Designing an antibody Fv against a Solanoideae S-protein homolog

The target is an S-protein homolog from Solanoideae, possibly a single domain of it: MTNASFWNPAITETFISAISQSTPLLDVHCQSRDDDLGVRTLKPGDKFDFSFHRNFLGTTHFYCNFTWGANTTTFDVYYKHESPCKYTGVIATDLYCTWLIEDYAIYLARTHTPSPQDFVFAYTWV

The starting binder is an antibody Fv: VH: EVTLKESGPALVKPTQTLTLTCTFSGFSLSTDDVDAGWIRQPPGKALEWLANIRSADFKFYNPSLKNRLTISKDTSKNQVVLTMTNMDPVDTATYYCARISHPSFEVWGQGTMVTVSS VL: DIQMTQSPSSLSASVGDRVTITCLASEDISRMLAWYQQKPGKAPKLLIYAYNKLQSGVPSRFSGSGSGTDYTLTISSLQPEDFATYYCQQSANLILTFGGGTKVEIK

A model of the two together, with the target as the first chain:
């Protein structure tokens, strides 16, 4: 266990494509004020993740754009105020946010190894 | 027009394994993918969801039954298949397959009655 | 699991009546709710999806409303063909659950 994880727990974002079609593929583009993670293209069943710690000012804010053909949506994947991926109490342990992106909606599970019952509707396509 | 038809045995003995098939018409699983599910209804009782299968081979099962259920696609036969192990008289029901859209069951088969008795 | 409680379990009404059926979820389902109609001996038929969106071919006398945990199906003027059992179903997570059903009978 690292010192940073114990005193300032890590946040891990995981994105799983459950898009039904291989064409077009899902593009995920995540960024914050200081970091641009680039576009990640996911085939059905693929996933990618990234981890970070809150900055010392507590202003850490990650948002992602999701694009699948003509479908698009953009939302906060971590923000202390207005994201479903946020700490809801005392900040003592690592936070895991797993996003399942499918044809009809995007679901969130706030656990390390989610099972189907952990996923809750979060956003829809625009 | 897409239609679905369930098929399988009308009578199953306790402890046997039930295999049901859902055959699609007006649609080809080999060229198009589909989200589908299975629902059952005991006589005179409410609907009960059993399982869904999604396009990326994601599978979700009713937790109360998950150790007994297997759902799969057989694209060569244009079918979605449900297997349910260790049948019991309380599993007597009409079994429906349905196509999923808007995470809702948009198109239903006619249903097939399965009776479990000695 | 999210439990869905429908009320009433049955009701009697006359042609032309306004009928309301309620569905209460055990937790917030974010309007991820569908309504189905089932006539005796027949498969269920989707009426409303995403809480208030009418499925193609469904008469406009059917409407849905609600938010959070509380949802309502309304039939504005009951017709003879509307005597059936109605089910709600949540899809707020990947484990789907149905309500217990509401039987609408002719008075």
């Amino acid at each position: 266990m690292t010192n940073a994880s114990f005193w300032n727990p890590a946040i891990t974002e995981t994105f799983i494509s459950a898009i039904s079609q291989s064409t077009p593929l899902l593009d995920v583009h995540c960024q914050s004020r200081d970091d641009d993670l680039g576009v990640r293209t996911l085939k059905p069943g693929d996933k990618f993740d990234f981890s970070f710690h809150r900055n010392f000012l507590g202003t850490t804010h990650f948002y992602c754009n999701f694009t699948w053909g003509a479908n698009t949506t953009t939302f906060d994947v971590y923000y202390k105020h207005e994201s479903p991926c946020k700490y809801t109490g005392v900040i003592a342990t690592d936070l895991y946010c797993t996003w399942l992106i499918e044809d009809y909606a995007i679901y969130l599970a706030r656990t390390h190894t989610p099972s189907p019952q952990d996923f809750v509707f979060a956003y829809t396509w625009v | 027009e897409v239609t679905l038809k369930e098929s399988g045995p009308a009578l199953v003995k306790p402890t046997q394994t039930l295999t049901l098939t859902c055959t699609f018409s007006g649609f080809s699983l080999s060229t198009d993918d589909v989200d589908a599910g299975w629902i059952r209804q005991p006589p005179g009782k409410a609907l009960e969801w059993l399982a869904n299968i999604r396009s990326a081979d994601f599978k979700f099962y009713n937790p109360s039954l998950k150790n007994r259920l297997t759902i799969s696609k057989d694209t060569s036969k244009n079918q979605v298949v449900l297997t349910m192990t260790n049948m019991d008289p309380v599993d007597t029901a009409t079994y429906y397959c349905a196509r999923i859209s808007h995470p809702s069951f948009e198109v239903w088969g006619q249903g097939t009655m399965v009776t479990v008795s000695s | 699991d999210i439990q869905m409680t429908q009320s009433p379990s049955s009701l009697s009404a006359s042609v032309g009546d306004r009928v309301t059926i309620t569905c209460l979820a055990s937790e917030d389902i974010s309007r991820m709710l569908a309504w189905y109609q089932q006539k005796p001996g027949k498969a269920p038929k989707l009426l409303i999806y995403a809480y208030n969106k009418l499925q193609s071919g469904v008469p406009s006398r059917f409407s849905g409303s609600g938010s959070g945990t509380d949802y309502t199906l309304t039939i504005s003027s009951l017709q003879p063909e509307d005597f059936a059992t109605y089910y709600c179903q949540q899809s707020a997570n990947l484990i789907l659950t149905f309500g217990g059903g509401t039987k609408v009978e002719i008075k």

HC and LC mark the binder's heavy and light chains, each numbered sequentially rather than by an antibody scheme. All structures and binding outcomes here are computed, not measured.

The site is a surface of strands and loops with a short helical stretch. In the starting model, CDR-H2 lies against target Ile16, Ala18, Ser20, Pro44, Gly45 and Leu100, while the LC loops cover target Tyr107, Pro116, Gln117, Phe119 and Phe121. CDR-H3 meets target Tyr104. Beside that tyrosine are the target's acidic Glu102 and Asp103, with HC Asp35 close to both and HC Arg54 forming a salt bridge to the glutamate. Each variant is made from, and compared with, the working design, meaning the best design so far.

1. Q: What happens with HC P103M/LC N93E, which changes CDR-H3 and CDR-L3 together? A: Predicted affinity decreases sharply. In the working design, HC Pro103 rests against target Tyr104, and LC Asn93 only grazes target Tyr107, Gln117, Phe119 and Val120. The variant cannot be placed reliably on the target, so its new contacts are unknown. Losing proline may loosen the loop, and glutamate adds charge beside a largely nonpolar patch, but this pairing cannot separate the two effects. Neither mutation is kept.

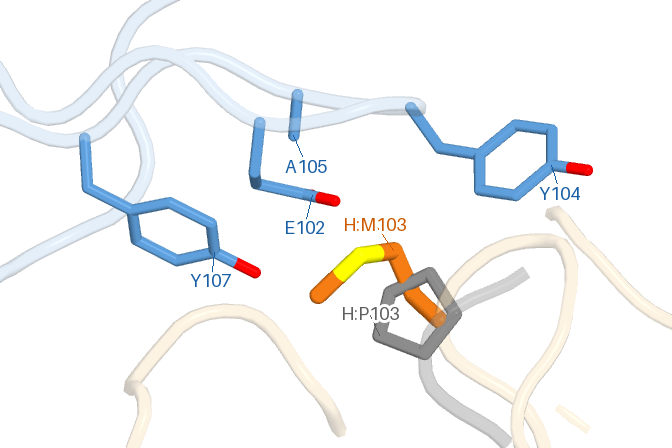
HC P103M is shown with the old side chain in gray, the new one in orange, and target Glu102, Tyr104, Ala105 and Tyr107 in blue. Dashes in these pictures mark polar contacts in a single prediction; only those that persist from model to model count as bonds in the text.

2. Q: How does LC A92L, a larger aliphatic side chain in CDR-L3, fare? A: The variant is predicted to bind worse. LC Ala92 makes a backbone-to-backbone hydrogen bond with target Phe121, whereas with leucine the model finds no dependable binding arrangement. That bond needs no particular side chain, so one possibility is that leucine's branched shape fits poorly and disturbs the backbone's approach. The working design keeps alanine.

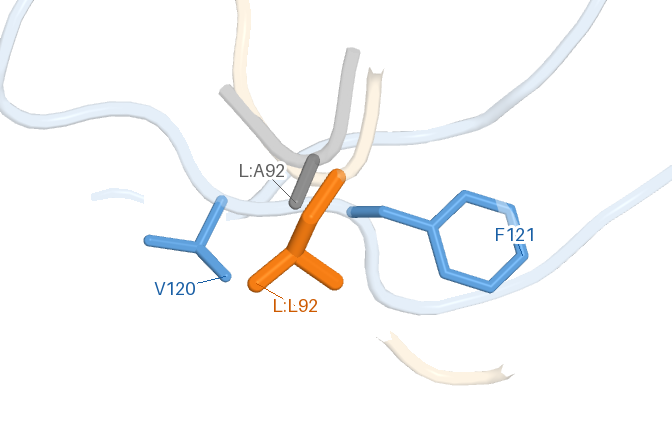
LC A92L is shown with target Val120 and Phe121.

3. Q: What does adding a hydroxyl to CDR-H2 through HC A56S do? A: The modelled interface deteriorates severely. The methyl group of HC Ala56 sits against target Pro44, a small nonpolar contact, and the serine variant has no trustworthy position on the target. A hydroxyl pressed against a proline ring may give up water without finding a hydrogen-bond partner, which could make even this small change costly. The mutation is dropped.

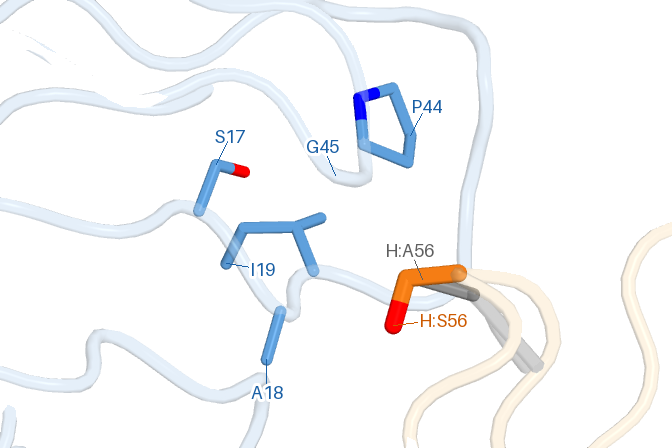
HC A56S appears alongside target Ser17, Ala18, Ile19, Pro44 and Gly45.

4. Q: What follows from HC I100L, which moves a side-chain branch in CDR-H3? A: Predicted affinity stays about the same. HC Ile100 hydrogen-bonds through its backbone to target Tyr104, while leucine makes no consistent contact with the target. Elsewhere, LC Leu94 loses its contact with target Pro116. Since both interactions disappear at little cost, neither seems essential. With no clear gain, isoleucine stays.

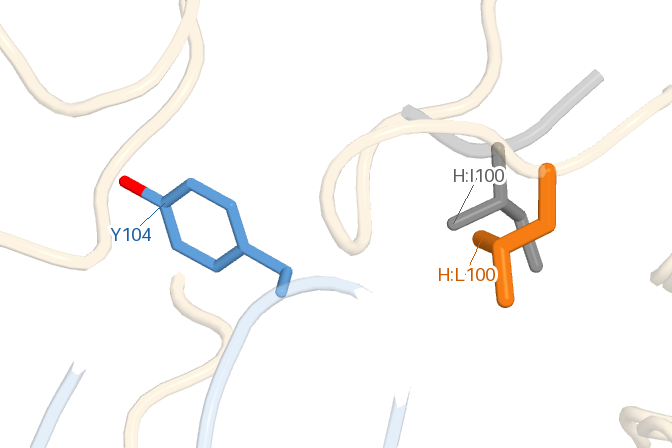
HC I100L is drawn with target Tyr104.

5. Q: How does the design respond when HC R54M removes a positive charge from CDR-H2? A: It is predicted to bind about as well as before. The salt bridge from HC Arg54 to target Glu102 gives way to methionine packing against the same residue. HC Asp33 gains contact with target Ser20, while HC Ile100 loses its bond to target Tyr104 and LC Leu94 leaves target Pro116. A salt bridge must repay the cost of stripping water from its charges, so this one may be worth little more than the packing that replaces it. Arginine is retained.

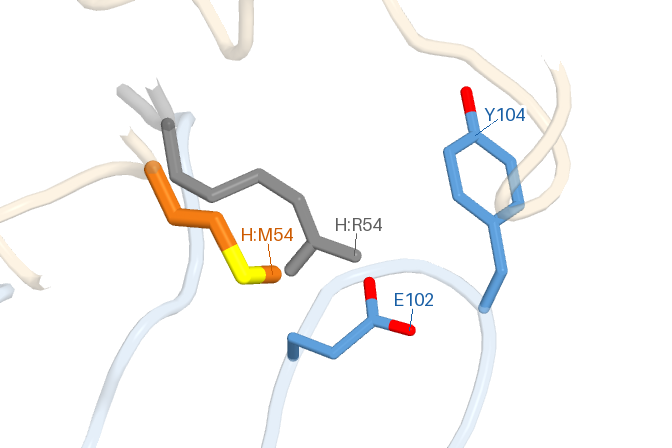
HC R54M is shown with target Glu102 and Tyr104.

6. Q: What is the effect of HC D32S/D35Y, which replaces two aspartates in CDR-H1? A: Predicted affinity increases. HC position 32 has no lasting target contact as either aspartate or serine. HC Asp35 sits near the like charges of target Glu102 and Asp103, whereas the neutral tyrosine lightly brushes those residues and target Ala18 and Tyr104. HC Ser55 loses its contact with target Ser20. With so little new packing, relief of charge repulsion is a plausible explanation, although neither mutation can be credited alone. Both enter the working design.

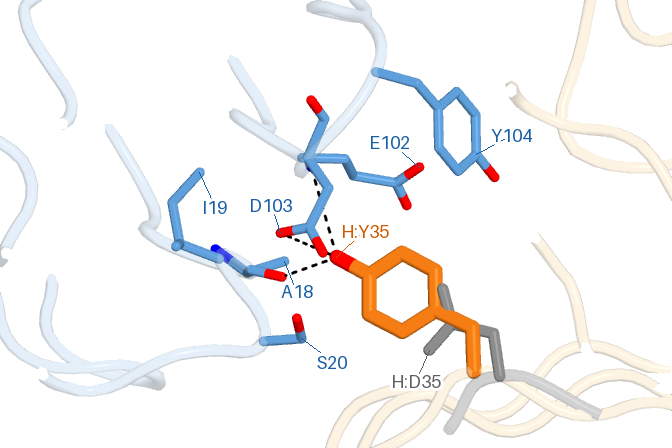
HC D35Y appears with target Ala18, Ile19, Ser20, Glu102, Asp103 and Tyr104.

7. Q: What does HC P103M do by itself in the new working design? A: By the model, this variant is much less likely to bind. HC Pro103 again lies against target Tyr104, and with methionine no credible complex emerges. This time the CDR-H3 mutation is isolated, so it is enough to cause the loss without LC N93E. Proline both restricts the backbone and packs well on aromatic rings, and flexible methionine may replace neither role. Proline stays.

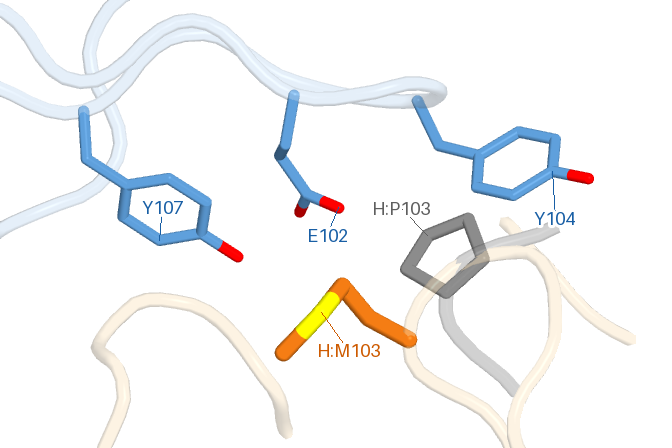
HC P103M is drawn with target Glu102, Tyr104 and Tyr107.

8. Q: How does HC F58V, trading an aromatic ring in CDR-H2 for a short branched side chain, turn out? A: The variant is predicted to bind far worse. HC Phe58 spans a nonpolar patch formed by target Ile16, Ala18, Gly45 and Leu100. With valine, the binder's placement becomes too uncertain to assign contacts. Valine is also hydrophobic, but it probably lacks the reach and flat surface needed to cover this patch. It is not carried forward.

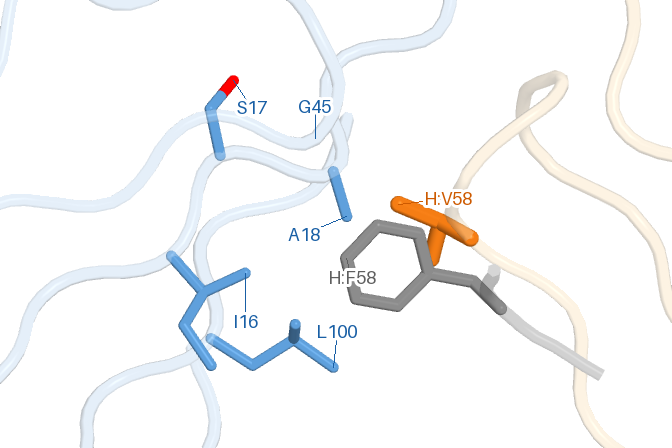
HC F58V is shown with target Ile16, Ser17, Ala18, Gly45 and Leu100.

9. Q: What comes of placing a positive charge in CDR-H3 with HC I100R? A: Predicted affinity decreases. In the current working design, HC Ile100 only skims target Tyr104. Arginine forms a salt bridge with target Glu102, and LC Ser91 gains a backbone hydrogen bond to target Tyr107. These added contacts do not explain the decline. Perhaps partly burying a large charged group costs more than it returns, especially when HC Arg54 already pairs with that glutamate. Isoleucine remains.

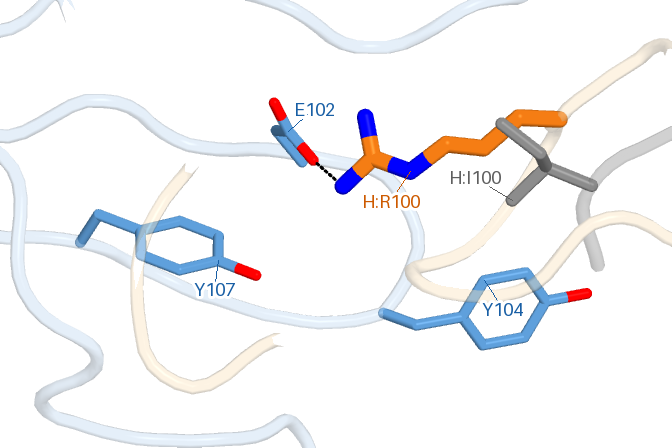
HC I100R appears with target Glu102, Tyr104 and Tyr107.

10. Q: What happens when LC L94D puts an acidic residue in CDR-L3? A: The modelled interface deteriorates greatly. LC Leu94 nestles against the rings of target Tyr107, Pro116 and Phe119, and the aspartate variant yields no reliable docking. The likely reason is that a short, charged side chain gives up nonpolar packing and is itself costly to bury among those rings. The working design keeps leucine.

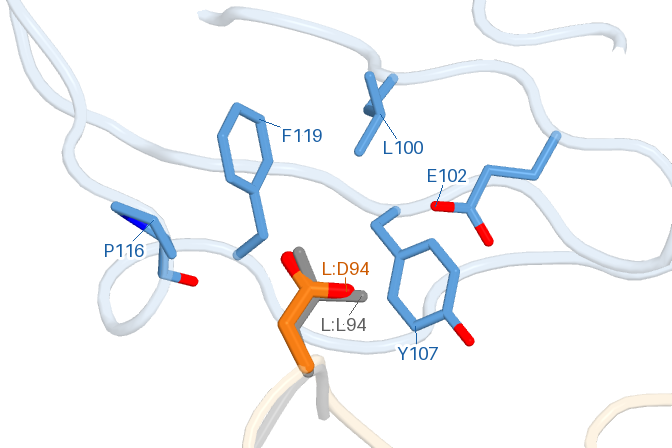
LC L94D is laid onto the earlier design's pose, with target Leu100, Glu102, Tyr107, Pro116 and Phe119.

11. Q: How does HC F60W/LC S30R, enlarging one residue each in CDR-H2 and CDR-L1, compare? A: The pair is predicted to bind worse. HC Trp60 lies against target Pro116, just as phenylalanine does. LC Arg30 preserves serine's contact with target Phe121 and adds a hydrogen bond to that residue's backbone. Nothing in these contacts accounts for the loss, and it cannot be assigned to either mutation separately. Both are set aside.

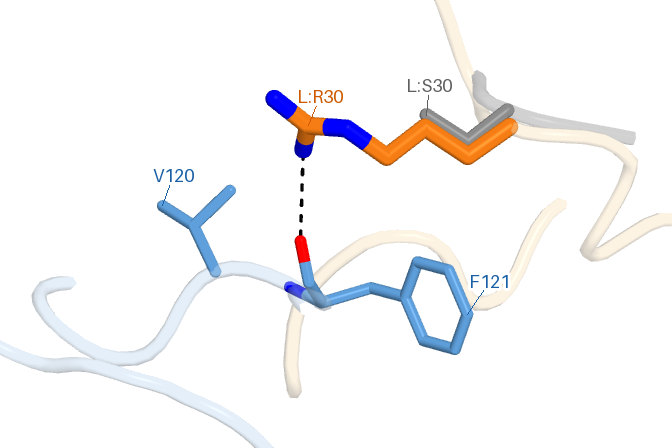
LC S30R is drawn with target Val120 and Phe121.

12. Q: What does an aromatic residue in CDR-L3, introduced by LC A92Y, do? A: The modelled interface improves. LC Tyr92 keeps alanine's backbone hydrogen bond with target Phe121 and adds packing against target Val120 and Phe121, although LC Ser30 loses its contact with the latter. Leucine at this position lowers predicted affinity, so extra bulk alone is not the answer. A flat ring may lie along this surface in a way that a branched side chain cannot. The mutation joins HC D32S/D35Y in the working design.

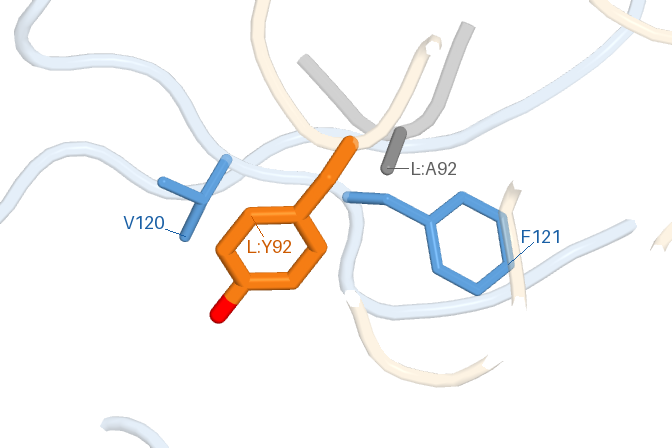
LC A92Y is shown with target Val120 and Phe121.

13. Q: What results from HC F58Y, which adds a hydroxyl to a CDR-H2 ring? A: Predicted affinity is essentially unchanged. In this working design, the firm contact of HC Phe58 is with target Leu100, and tyrosine reaches both target Ile16 and Leu100. Set beside the valine variant, this suggests that the ring matters, while the hydroxyl is tolerated without adding much. Phenylalanine is kept.

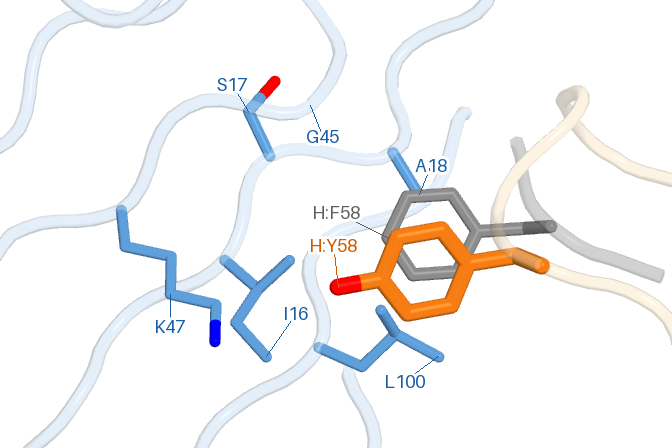
HC F58Y appears with target Ile16, Ser17, Ala18, Gly45, Lys47 and Leu100.

14. Q: How does HC D33Q, exchanging a CDR-H1 acid for a neutral amide, fare? A: By the model, the variant is about equally likely to bind. Aspartate and glutamine both rest against target Ser20. That partner is uncharged, so there may be little repulsion to relieve, and removing an acid from this loop is evidently not helpful everywhere. Aspartate stays.

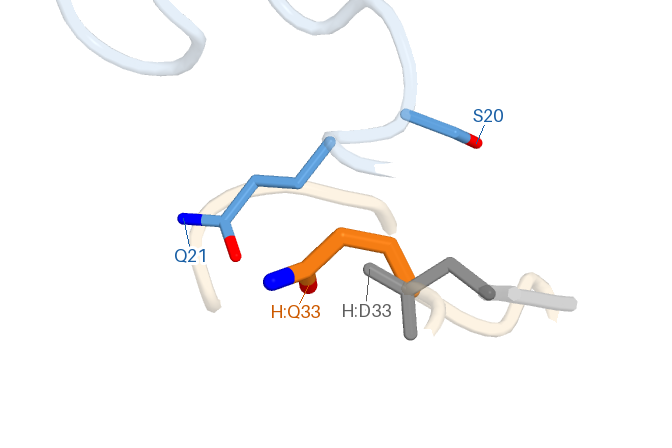
HC D33Q is drawn with target Ser20 and Gln21.

15. Q: What happens when HC Y35G removes a CDR-H1 side chain altogether? A: The variant is predicted to bind better. By now HC Tyr35 is closely engaged in the model, lying against target Ser20, Glu102, Asp103 and Tyr104. It also hydrogen-bonds to the backbones of target Ala18 and Asp103 and to the latter's side chain. Glycine has no persistent target contact, but HC Ser32 gains a hydrogen bond to target Ser20, and HC Ser55 packs against that residue again. Removing the ring may let the neighboring loops settle closer while still keeping negative charge away from the target's acidic pair. The mutation is kept.

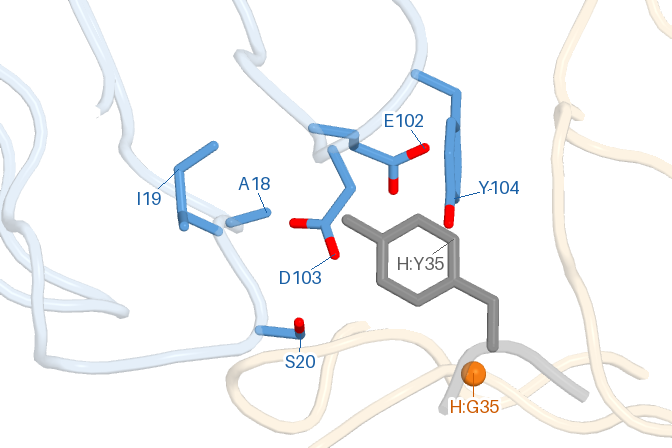
HC Y35G is shown with target Ala18, Ile19, Ser20, Glu102, Asp103 and Tyr104.

The best design overall carries HC D32S/D35G and LC A92Y relative to the start: VH: EVTLKESGPALVKPTQTLTLTCTFSGFSLSTSDVGAGWIRQPPGKALEWLANIRSADFKFYNPSLKNRLTISKDTSKNQVVLTMTNMDPVDTATYYCARISHPSFEVWGQGTMVTVSS VL: DIQMTQSPSSLSASVGDRVTITCLASEDISRMLAWYQQKPGKAPKLLIYAYNKLQSGVPSRFSGSGSGTDYTLTISSLQPEDFATYYCQQSYNLILTFGGGTKVEIK

It is predicted to bind far better than the starting design, although confidence in its modelled interface is only moderate.

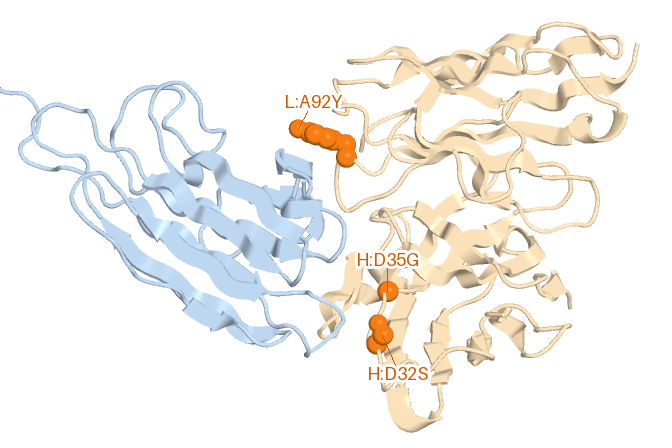
The whole final complex is shown with the target in pale blue, the binder in pale orange, and the side chains that differ from the start as orange spheres.

The predictions favor a binder that covers this target's nonpolar patches with side chains of suitable shape. In CDR-H2, that means an aromatic ring at HC 58 over target Ile16, Ala18 and Leu100, and a small nonpolar alanine at HC 56 against target Pro44. In CDR-L3, it means leucine at LC 94 against target Tyr107 and Phe119, and tyrosine at LC 92 along target Val120 and Phe121, with its backbone hydrogen bond intact. Proline is favored at HC 103, perhaps for loop shape, since HC Ser101 and His102 are the residues that contact target Tyr104 in the final model.

Near target Glu102 and Asp103, the predictions favor a small, uncharged residue at HC 35, with glycine the best of those tried, accompanied by serines at HC 32 and 55 that engage target Ser20. HC 33 tolerates glutamine, HC 54 methionine and HC 100 leucine. The changes to avoid are a short side chain at HC 58, a hydroxyl at HC 56, methionine at HC 103, leucine at LC 92, and an acid at LC 94 or, probably, HC 35. Extra contacts alone are a poor guide: predicted affinity decreases when arginine at HC 100 adds a salt bridge, and increases when a well-connected tyrosine leaves HC 35.